User: The target is UPF0235 protein AUJ27_03655, from the Patescibacteria group.

Target sequence: MLLKFAHQLNKNNEVCLRLKINPGAPETKIKEILADADGNTIKIDIAAPADKGRANKEIIRFLAKEFEVLKNNIKIIKGAKEKIKLIKITK

Starting minibinder: SSAELDAEIQYYIDATSTELQLAQKYLDRIPGNLRLAAKYRRLVKMQNAVNDEVDQEGNTEGQKAEIKAKLIVILAMSKALVAELKVAVAQ

Predicted complex (target, then binder):
Amino acid sequence: MLLKFAHQLNKNNEVCLRLKINPGAPETKIKEILADADGNTIKIDIAAPADKGRANKEIIRFLAKEFEVLKNNIKIIKGAKEKIKLIKITK
Amino acid sequence: SSAELDAEIQYYIDATSTELQLAQKYLDRIPGNLRLAAKYRRLVKMQNAVNDEVDQEGNTEGQKAEIKAKLIVILAMSKALVAELKVAVAQ
């Protein structure tokens, strides 16, 4: 489901993702990707609660696996404490 | 001591991150070398798995020593990959 963004990462050496997270879900998975005039929003269930940065750690773990990059190449650049987050992935 | 092990673990994590960032830059110059790209992806996967172990709460000193041993091996493999990539890029 993230192939388009993985292609952008490989071509541009970076990609920005807009996530809308649902924390406390039974498993981490992408629910849908909505494309609109402002870009793509990725709705994602997160198998971690929203407190103590646990959801953020799970987001980074999941994305590192999906994009095959080191965790420290993934930064939450906006919305660290919000359900809508901007994520920058570099290579 | 446990604090000393934490500092050493962080050192090896940072050192491997530096090597693999360099490896990725060389790979961008030889995009058709699937073998070396696969070695890079395998090392990223190995490092992320060890980083997951580091992030666990309650690691004993023995567990931290085992983590450090894994990180030393991964760093050595990462340096070897960079050396291999330098040769490949020069051809």

All structures and binding changes here are computed predictions, unconfirmed by measurement.

What does Asp55→Gln do to the binder?

Reply: Asp55, on the binder's second helix, forms a salt bridge with target Lys71. The substitution is predicted to diminish binding, so the starting design remains the parent sequence. No reliable bound arrangement emerges for this candidate. A likely cause is that neutral glutamine cannot pair with lysine's positive charge as aspartate does.

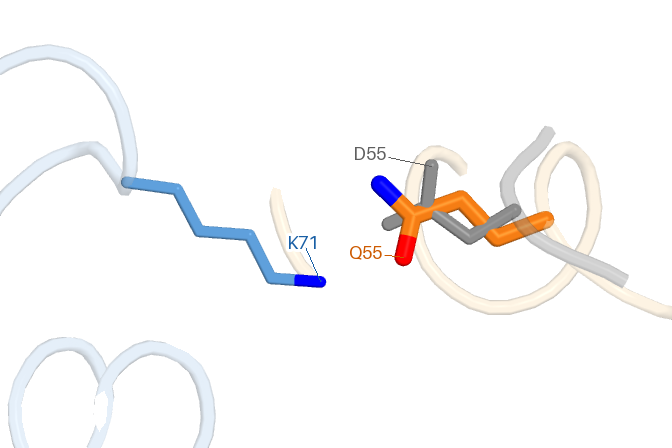
Asp55→Gln is shown by target Lys71, with the old side chain gray, the new one orange and the target residue blue. These views use one predicted model apiece and draw its polar contacts as dashes; a bond that most other predictions lack is treated as absent in the text.

User: What about Leu20→Pro?

Reply: Leu20, on the binder's first helix, rests against target Leu70. Proline is predicted to destabilize the complex and is not kept. The binder's placement becomes uncertain. Proline probably weakens the hydrophobic contact and, lacking a backbone amide hydrogen, may also distort the helix.

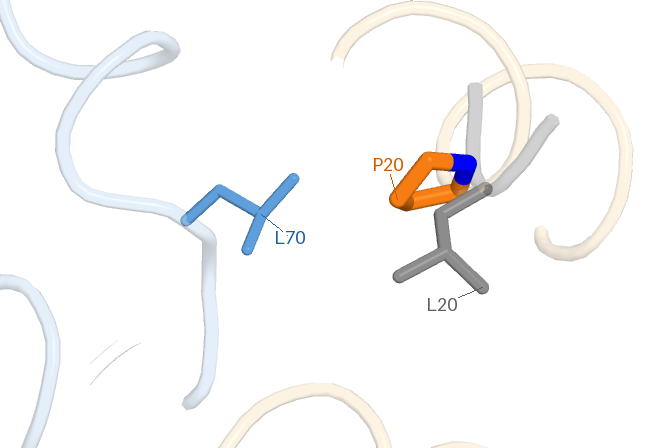
Leu20→Pro is shown beside target Leu70.

User: And Val73→Pro?

Reply: Binder Val73 lies in the third helix and has no consistent target contact. This substitution is predicted to boost binding greatly, and the candidate becomes the parent sequence. Pro73 has no consistent partner on the target either, so the contacts do not explain the gain.

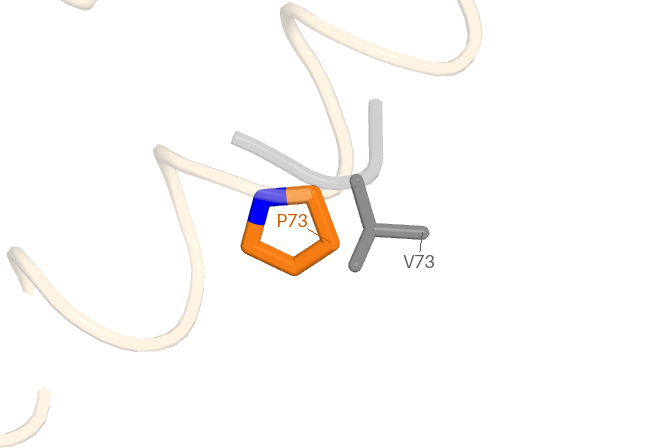
Val73→Pro is shown, with no target residue near enough to draw.

User: How does Ser17→Ala + Tyr26→Leu fare?

Reply: Both sit on the binder's first helix. Ser17 grazes target Leu70 and Asn72, while Tyr26 makes no lasting contact. The pair is predicted to stabilize the complex, and both substitutions are carried forward. Ala17 settles against target Asn72, and Leu26 stays out of the interface. Alanine favors helices and may fit more snugly here, but neither change can be credited alone.

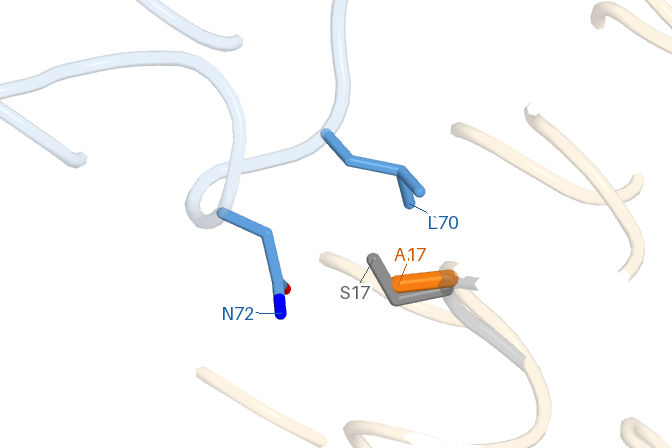
Ser17→Ala is shown with target Leu70 and Asn72.

User: What happens with Gln56→Arg?

Reply: Gln56 is in a binder loop, without a regular partner on the target. Binding is predicted to stay about the same, and the parent sequence is retained. Arginine finds no partner either, which probably explains why the added charge matters little.

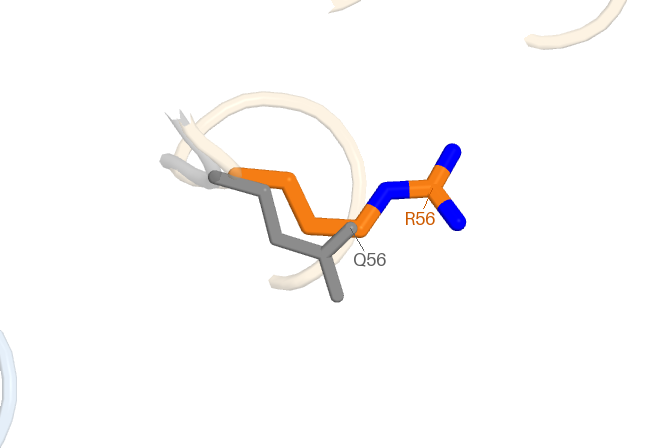
Gln56→Arg is shown, with no target residue in drawing range.

User: What does Asn51→Arg do?

Reply: Asn51, on the binder's second helix, lies against target Lys71. The complex is predicted to be about as stable as before, so Asn51 stays. Arg51 keeps that contact and adds a hydrogen bond to target Asn72. The cost of holding a flexible, positive side chain beside a lysine may cancel the benefit.

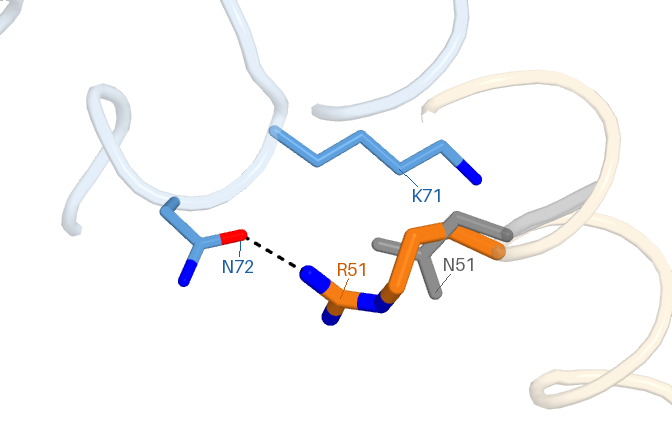
Asn51→Arg is shown with target Lys71 and Asn72.

User: How about Asp52→Gln?

Reply: In the parent sequence, Asp52 on the second helix forms a salt bridge with target Lys71 and leans on target Arg61. Glutamine is predicted to destabilize the complex severely and is dropped. The candidate has no dependable docked position. With two basic target residues nearby, this site probably needs a negative charge that an amide cannot supply.

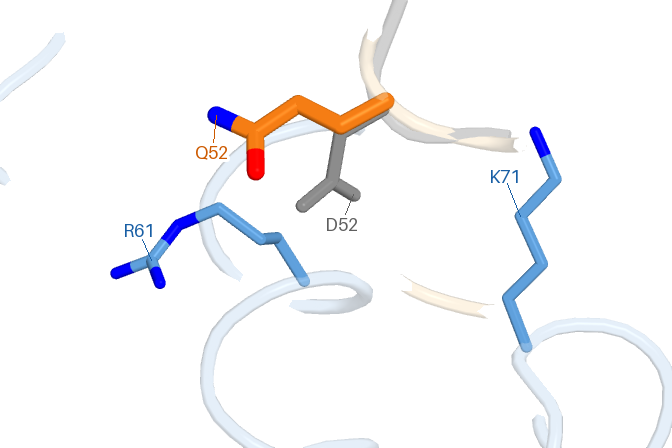
Asp52→Gln is shown with target Arg61 and Lys71.

User: And Arg41→Lys?

Reply: Arg41, on the binder's second helix, forms a salt bridge with target Glu68 in the starting design but only brushes it in the parent sequence. Lysine is predicted to leave binding essentially unchanged and is not adopted. Lys41 does form a salt bridge with Glu68, which suggests that this pairing adds little, perhaps because water competes for both charges.

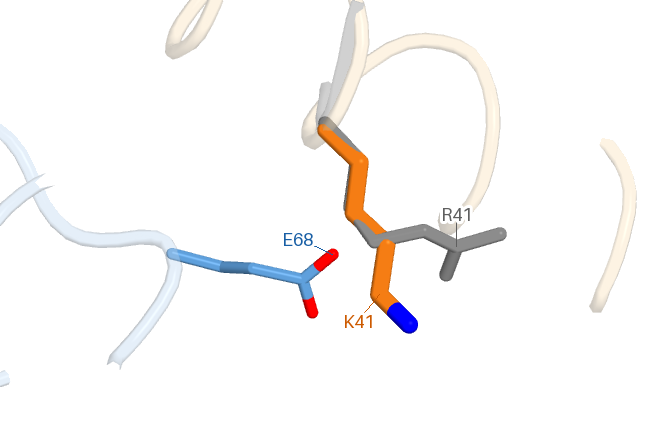
Arg41→Lys is shown beside target Glu68.

User: What comes of Val44→Lys + Asn48→Glu?

Reply: Both are on the binder's second helix. Val44 nestles against target Val69 and Leu70. Asn48 touches that leucine too and hydrogen-bonds to the backbone of target Val69 and Lys71. Together the substitutions are predicted to diminish binding sharply, and neither is kept. No trustworthy model of the complex results. Placing two charges against nonpolar side chains and backbone is probably costly, though this candidate cannot separate their effects.

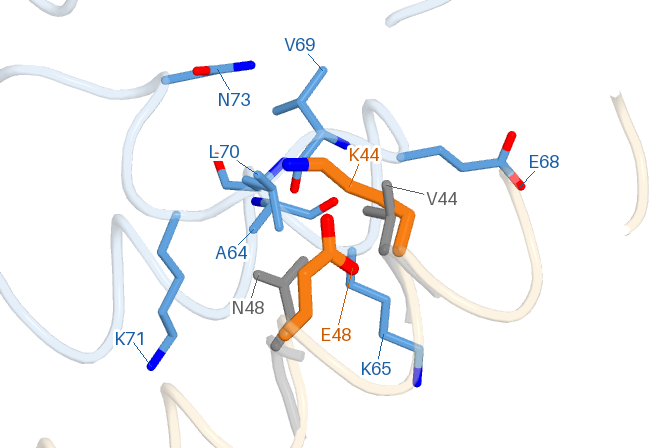
Val44→Lys + Asn48→Glu is laid onto the parent sequence's pose, with target residues including Val69, Leu70 and Lys71.

User: What about Asn48→Met?

Reply: This replaces the binder amide that bonds to the backbone of target Val69 and Lys71 and touches Leu70. It is predicted to destabilize the complex greatly, so Asn48 remains. Met48 lies against target Glu68 instead. Binder Leu20, Val44 and Asn51 lose their respective contacts with target Leu70, Val69 and Lys71. Binder Asp28 gains a hydrogen bond to target Asn13, and binder Asp52 a salt bridge with target Lys65. Methionine cannot reproduce the backbone bonds, which seem to keep the interface aligned.

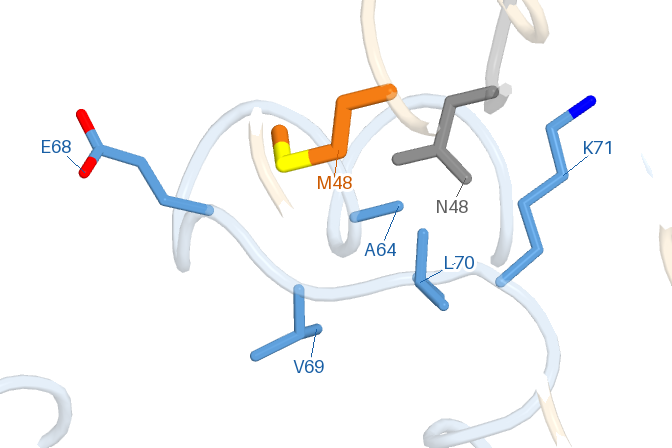
Asn48→Met is shown with target Ala64, Glu68, Val69, Leu70 and Lys71.

User: How does Arg41→Glu + Asp52→Leu turn out?

Reply: Binder Arg41 skims target Glu68, while binder Asp52 touches target Arg61 and pairs with Lys71. The combination is predicted to diminish binding heavily and is discarded. Where this candidate would sit is unclear. Leucine removes a salt bridge, and glutamate may repel Glu68. The earlier Asp52→Gln result suggests that losing the aspartate could be enough, but the share of each substitution is unknown.

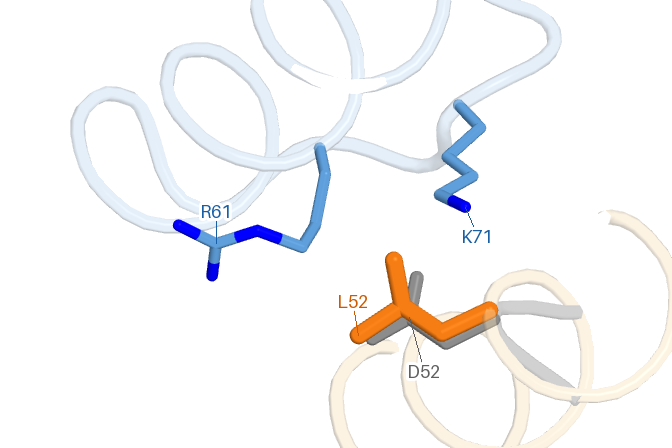
Asp52→Leu is laid onto the parent sequence's pose beside target Arg61 and Lys71.

User: What does Gln24→Trp do?

Reply: Gln24, on the binder's first helix, rests on target Lys91. Tryptophan is predicted to destabilize the complex markedly, and the parent sequence stands. Trp24 still meets Lys91, but binder Asp55 loses contact with target Lys57, and binder Glu57 loses its salt bridge with target Arg54. The bulky ring may tilt the binder, loosening a distant part of the interface.

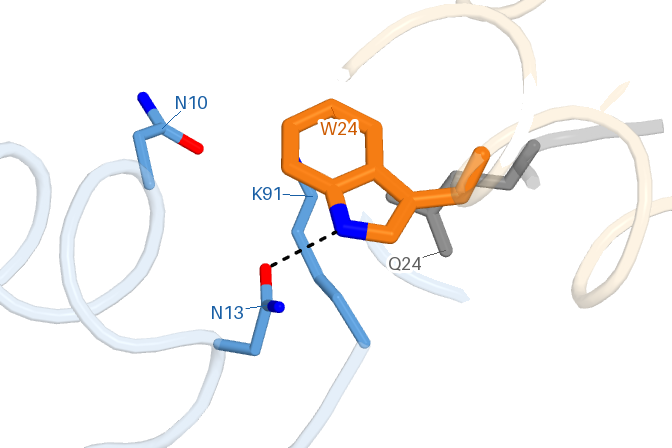
Gln24→Trp is shown with target Asn10, Asn13 and Lys91.

User: And Asn51→His?

Reply: Binder Asn51 sits against target Lys71. Histidine is predicted to boost binding and joins the parent sequence. His51 keeps the Lys71 contact, and binder Gln21 gains a hydrogen bond to target Asn73. A compact, mostly neutral ring may cover the lysine better than asparagine does, without the positive charge that arginine brings.

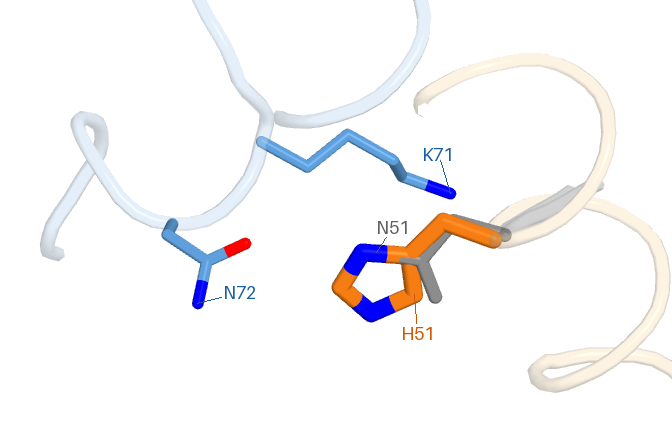
Asn51→His is shown with target Lys71 and Asn72.

User: What happens with Asp55→Tyr?

Reply: Binder Asp55 now touches target Lys57 as well as forming its salt bridge with Lys71. Tyrosine is predicted to diminish binding steeply and is not retained. Tyr55 holds no lasting target contact. Binder Ala17, Gln21 and Asp52 also lose their respective links to target Asn72, Asn73 and Arg61. Gln21 instead touches target Lys91 and bonds to its backbone, while binder Arg41 settles on target Glu68. Trading a small acid for a large neutral ring probably lets the binder shift.

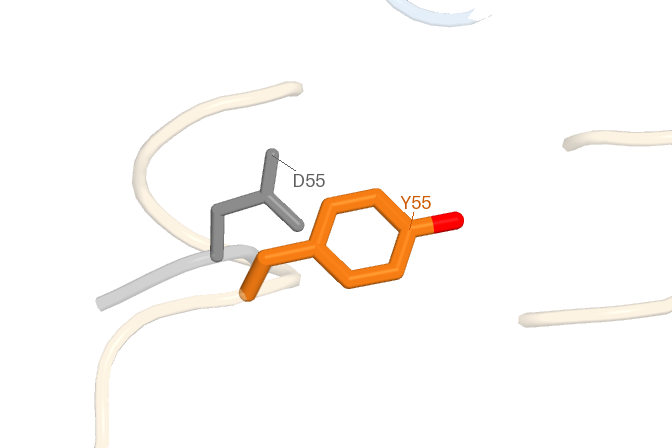
Asp55→Tyr is shown with the old binder laid onto the new pose and no target residue near enough to draw.

User: How about Asp55→Lys?

Reply: This reverses the charge of the binder residue that meets target Lys57 and Lys71. It is predicted to destabilize the complex drastically, so Asp55 stays. No convincing bound arrangement appears. Repulsion among the lysines is plausible, and the glutamine, tyrosine and lysine results together suggest a need for negative charge here.

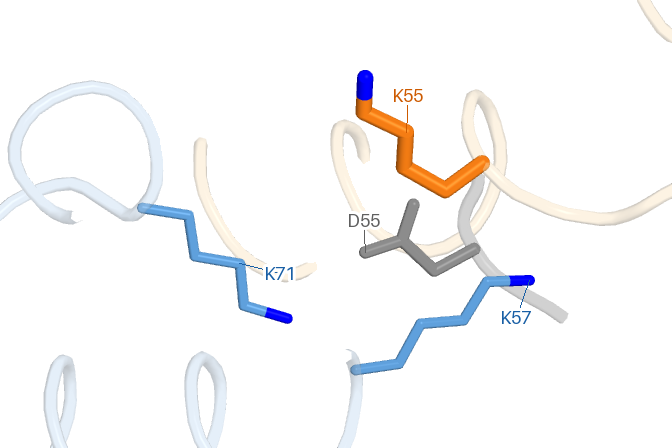
Asp55→Lys is shown with target Lys57 and Lys71.

User: What does Asn48→Glu do by itself?

Reply: Binder Asn48 bonds to the backbone of target Val69 and Lys71 and lies against Leu70 and Lys71. Glutamate is predicted to diminish binding greatly and is left out. Glu48 forms a salt bridge with target Lys65, and binder Asp14 gains a hydrogen bond to target Asn72. However, binder Val44 loses target Val69 and Leu70, and binder Gln24 loses target Lys91. Asparagine's amide both donates and accepts hydrogen bonds, which probably suits this backbone in a way that neither glutamate nor methionine can match.

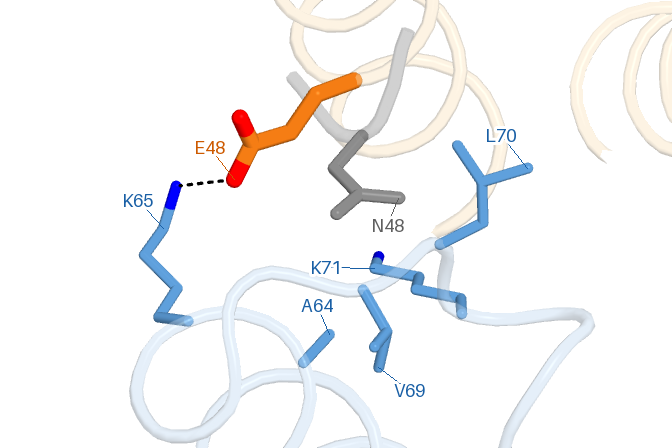
Asn48→Glu is shown with target Ala64, Lys65, Val69, Leu70 and Lys71.

User: And Pro73→Val?

Reply: This restores the original residue in the binder's third helix, where Pro73 has no regular target contact. Binding is predicted to remain much the same, and the parent sequence keeps proline. Val73 also stays clear of the interface. Binder Asp14 gains a hydrogen bond to target Asn72, while binder Gln21 loses its bond to target Asn73. Proline's earlier large advantage is not seen in this background, and the contacts do not say why.

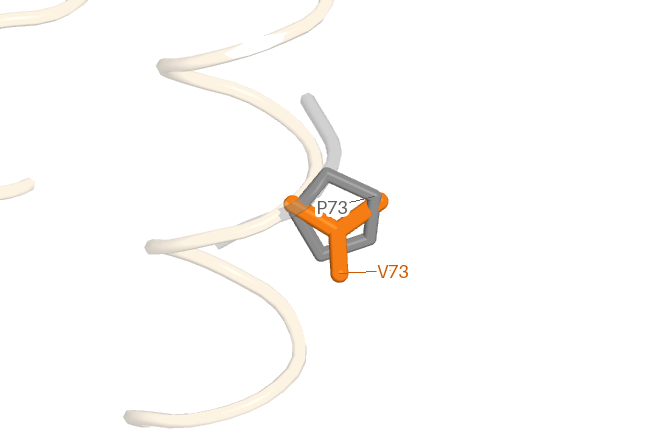
Pro73→Val is shown, with no target residue close enough to include.

User: Which design comes out best overall?

Reply: It carries Ser17→Ala + Tyr26→Leu + Asn51→His + Val73→Pro. Relative to the start, this set is predicted to stabilize the complex greatly, and the interface is modelled with confidence.

Final sequence: SSAELDAEIQYYIDATATELQLAQKLLDRIPGNLRLAAKYRRLVKMQNAVHDEVDQEGNTEGQKAEIKAKLIPILAMSKALVAELKVAVAQ

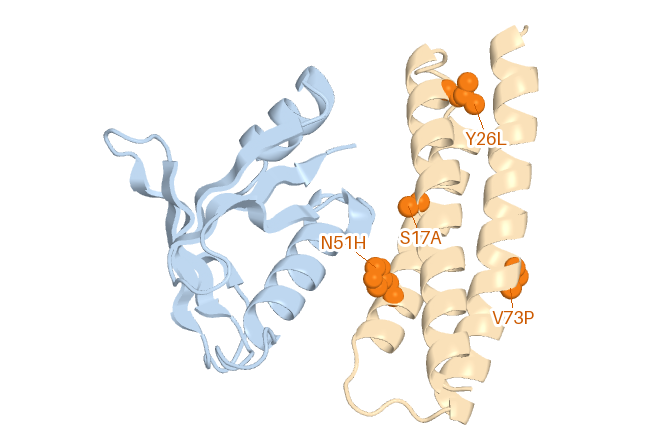
The whole final complex is shown with the target pale blue, the binder pale orange and the side chains that differ from the start as orange spheres.

User: What does this target want from a binder?

Reply: The predictions favor an interface centered on target Val69, Leu70 and Lys71. Binder Asn48 supplies a short, neutral amide for their backbone. Binder Leu20 and Val44 provide hydrophobic packing, with Gln47 also resting on Leu70. Binder positions 52 and 55 favor acids, which pair with target Lys71 and touch Arg61 and Lys57, while binder Glu57 pairs with target Arg54.

Around this core, the predictions favor histidine at binder position 51 and glutamine over bulky tryptophan at 24. Binder Ala17 and Gln21 meet target Asn72 and Asn73, though their separate contributions are unknown. Proline at binder position 73 offers no general rule.

They argue against neutralizing or reversing either aspartate, putting proline at binder position 20, or trading Asn48's backbone hydrogen bonds for contacts elsewhere.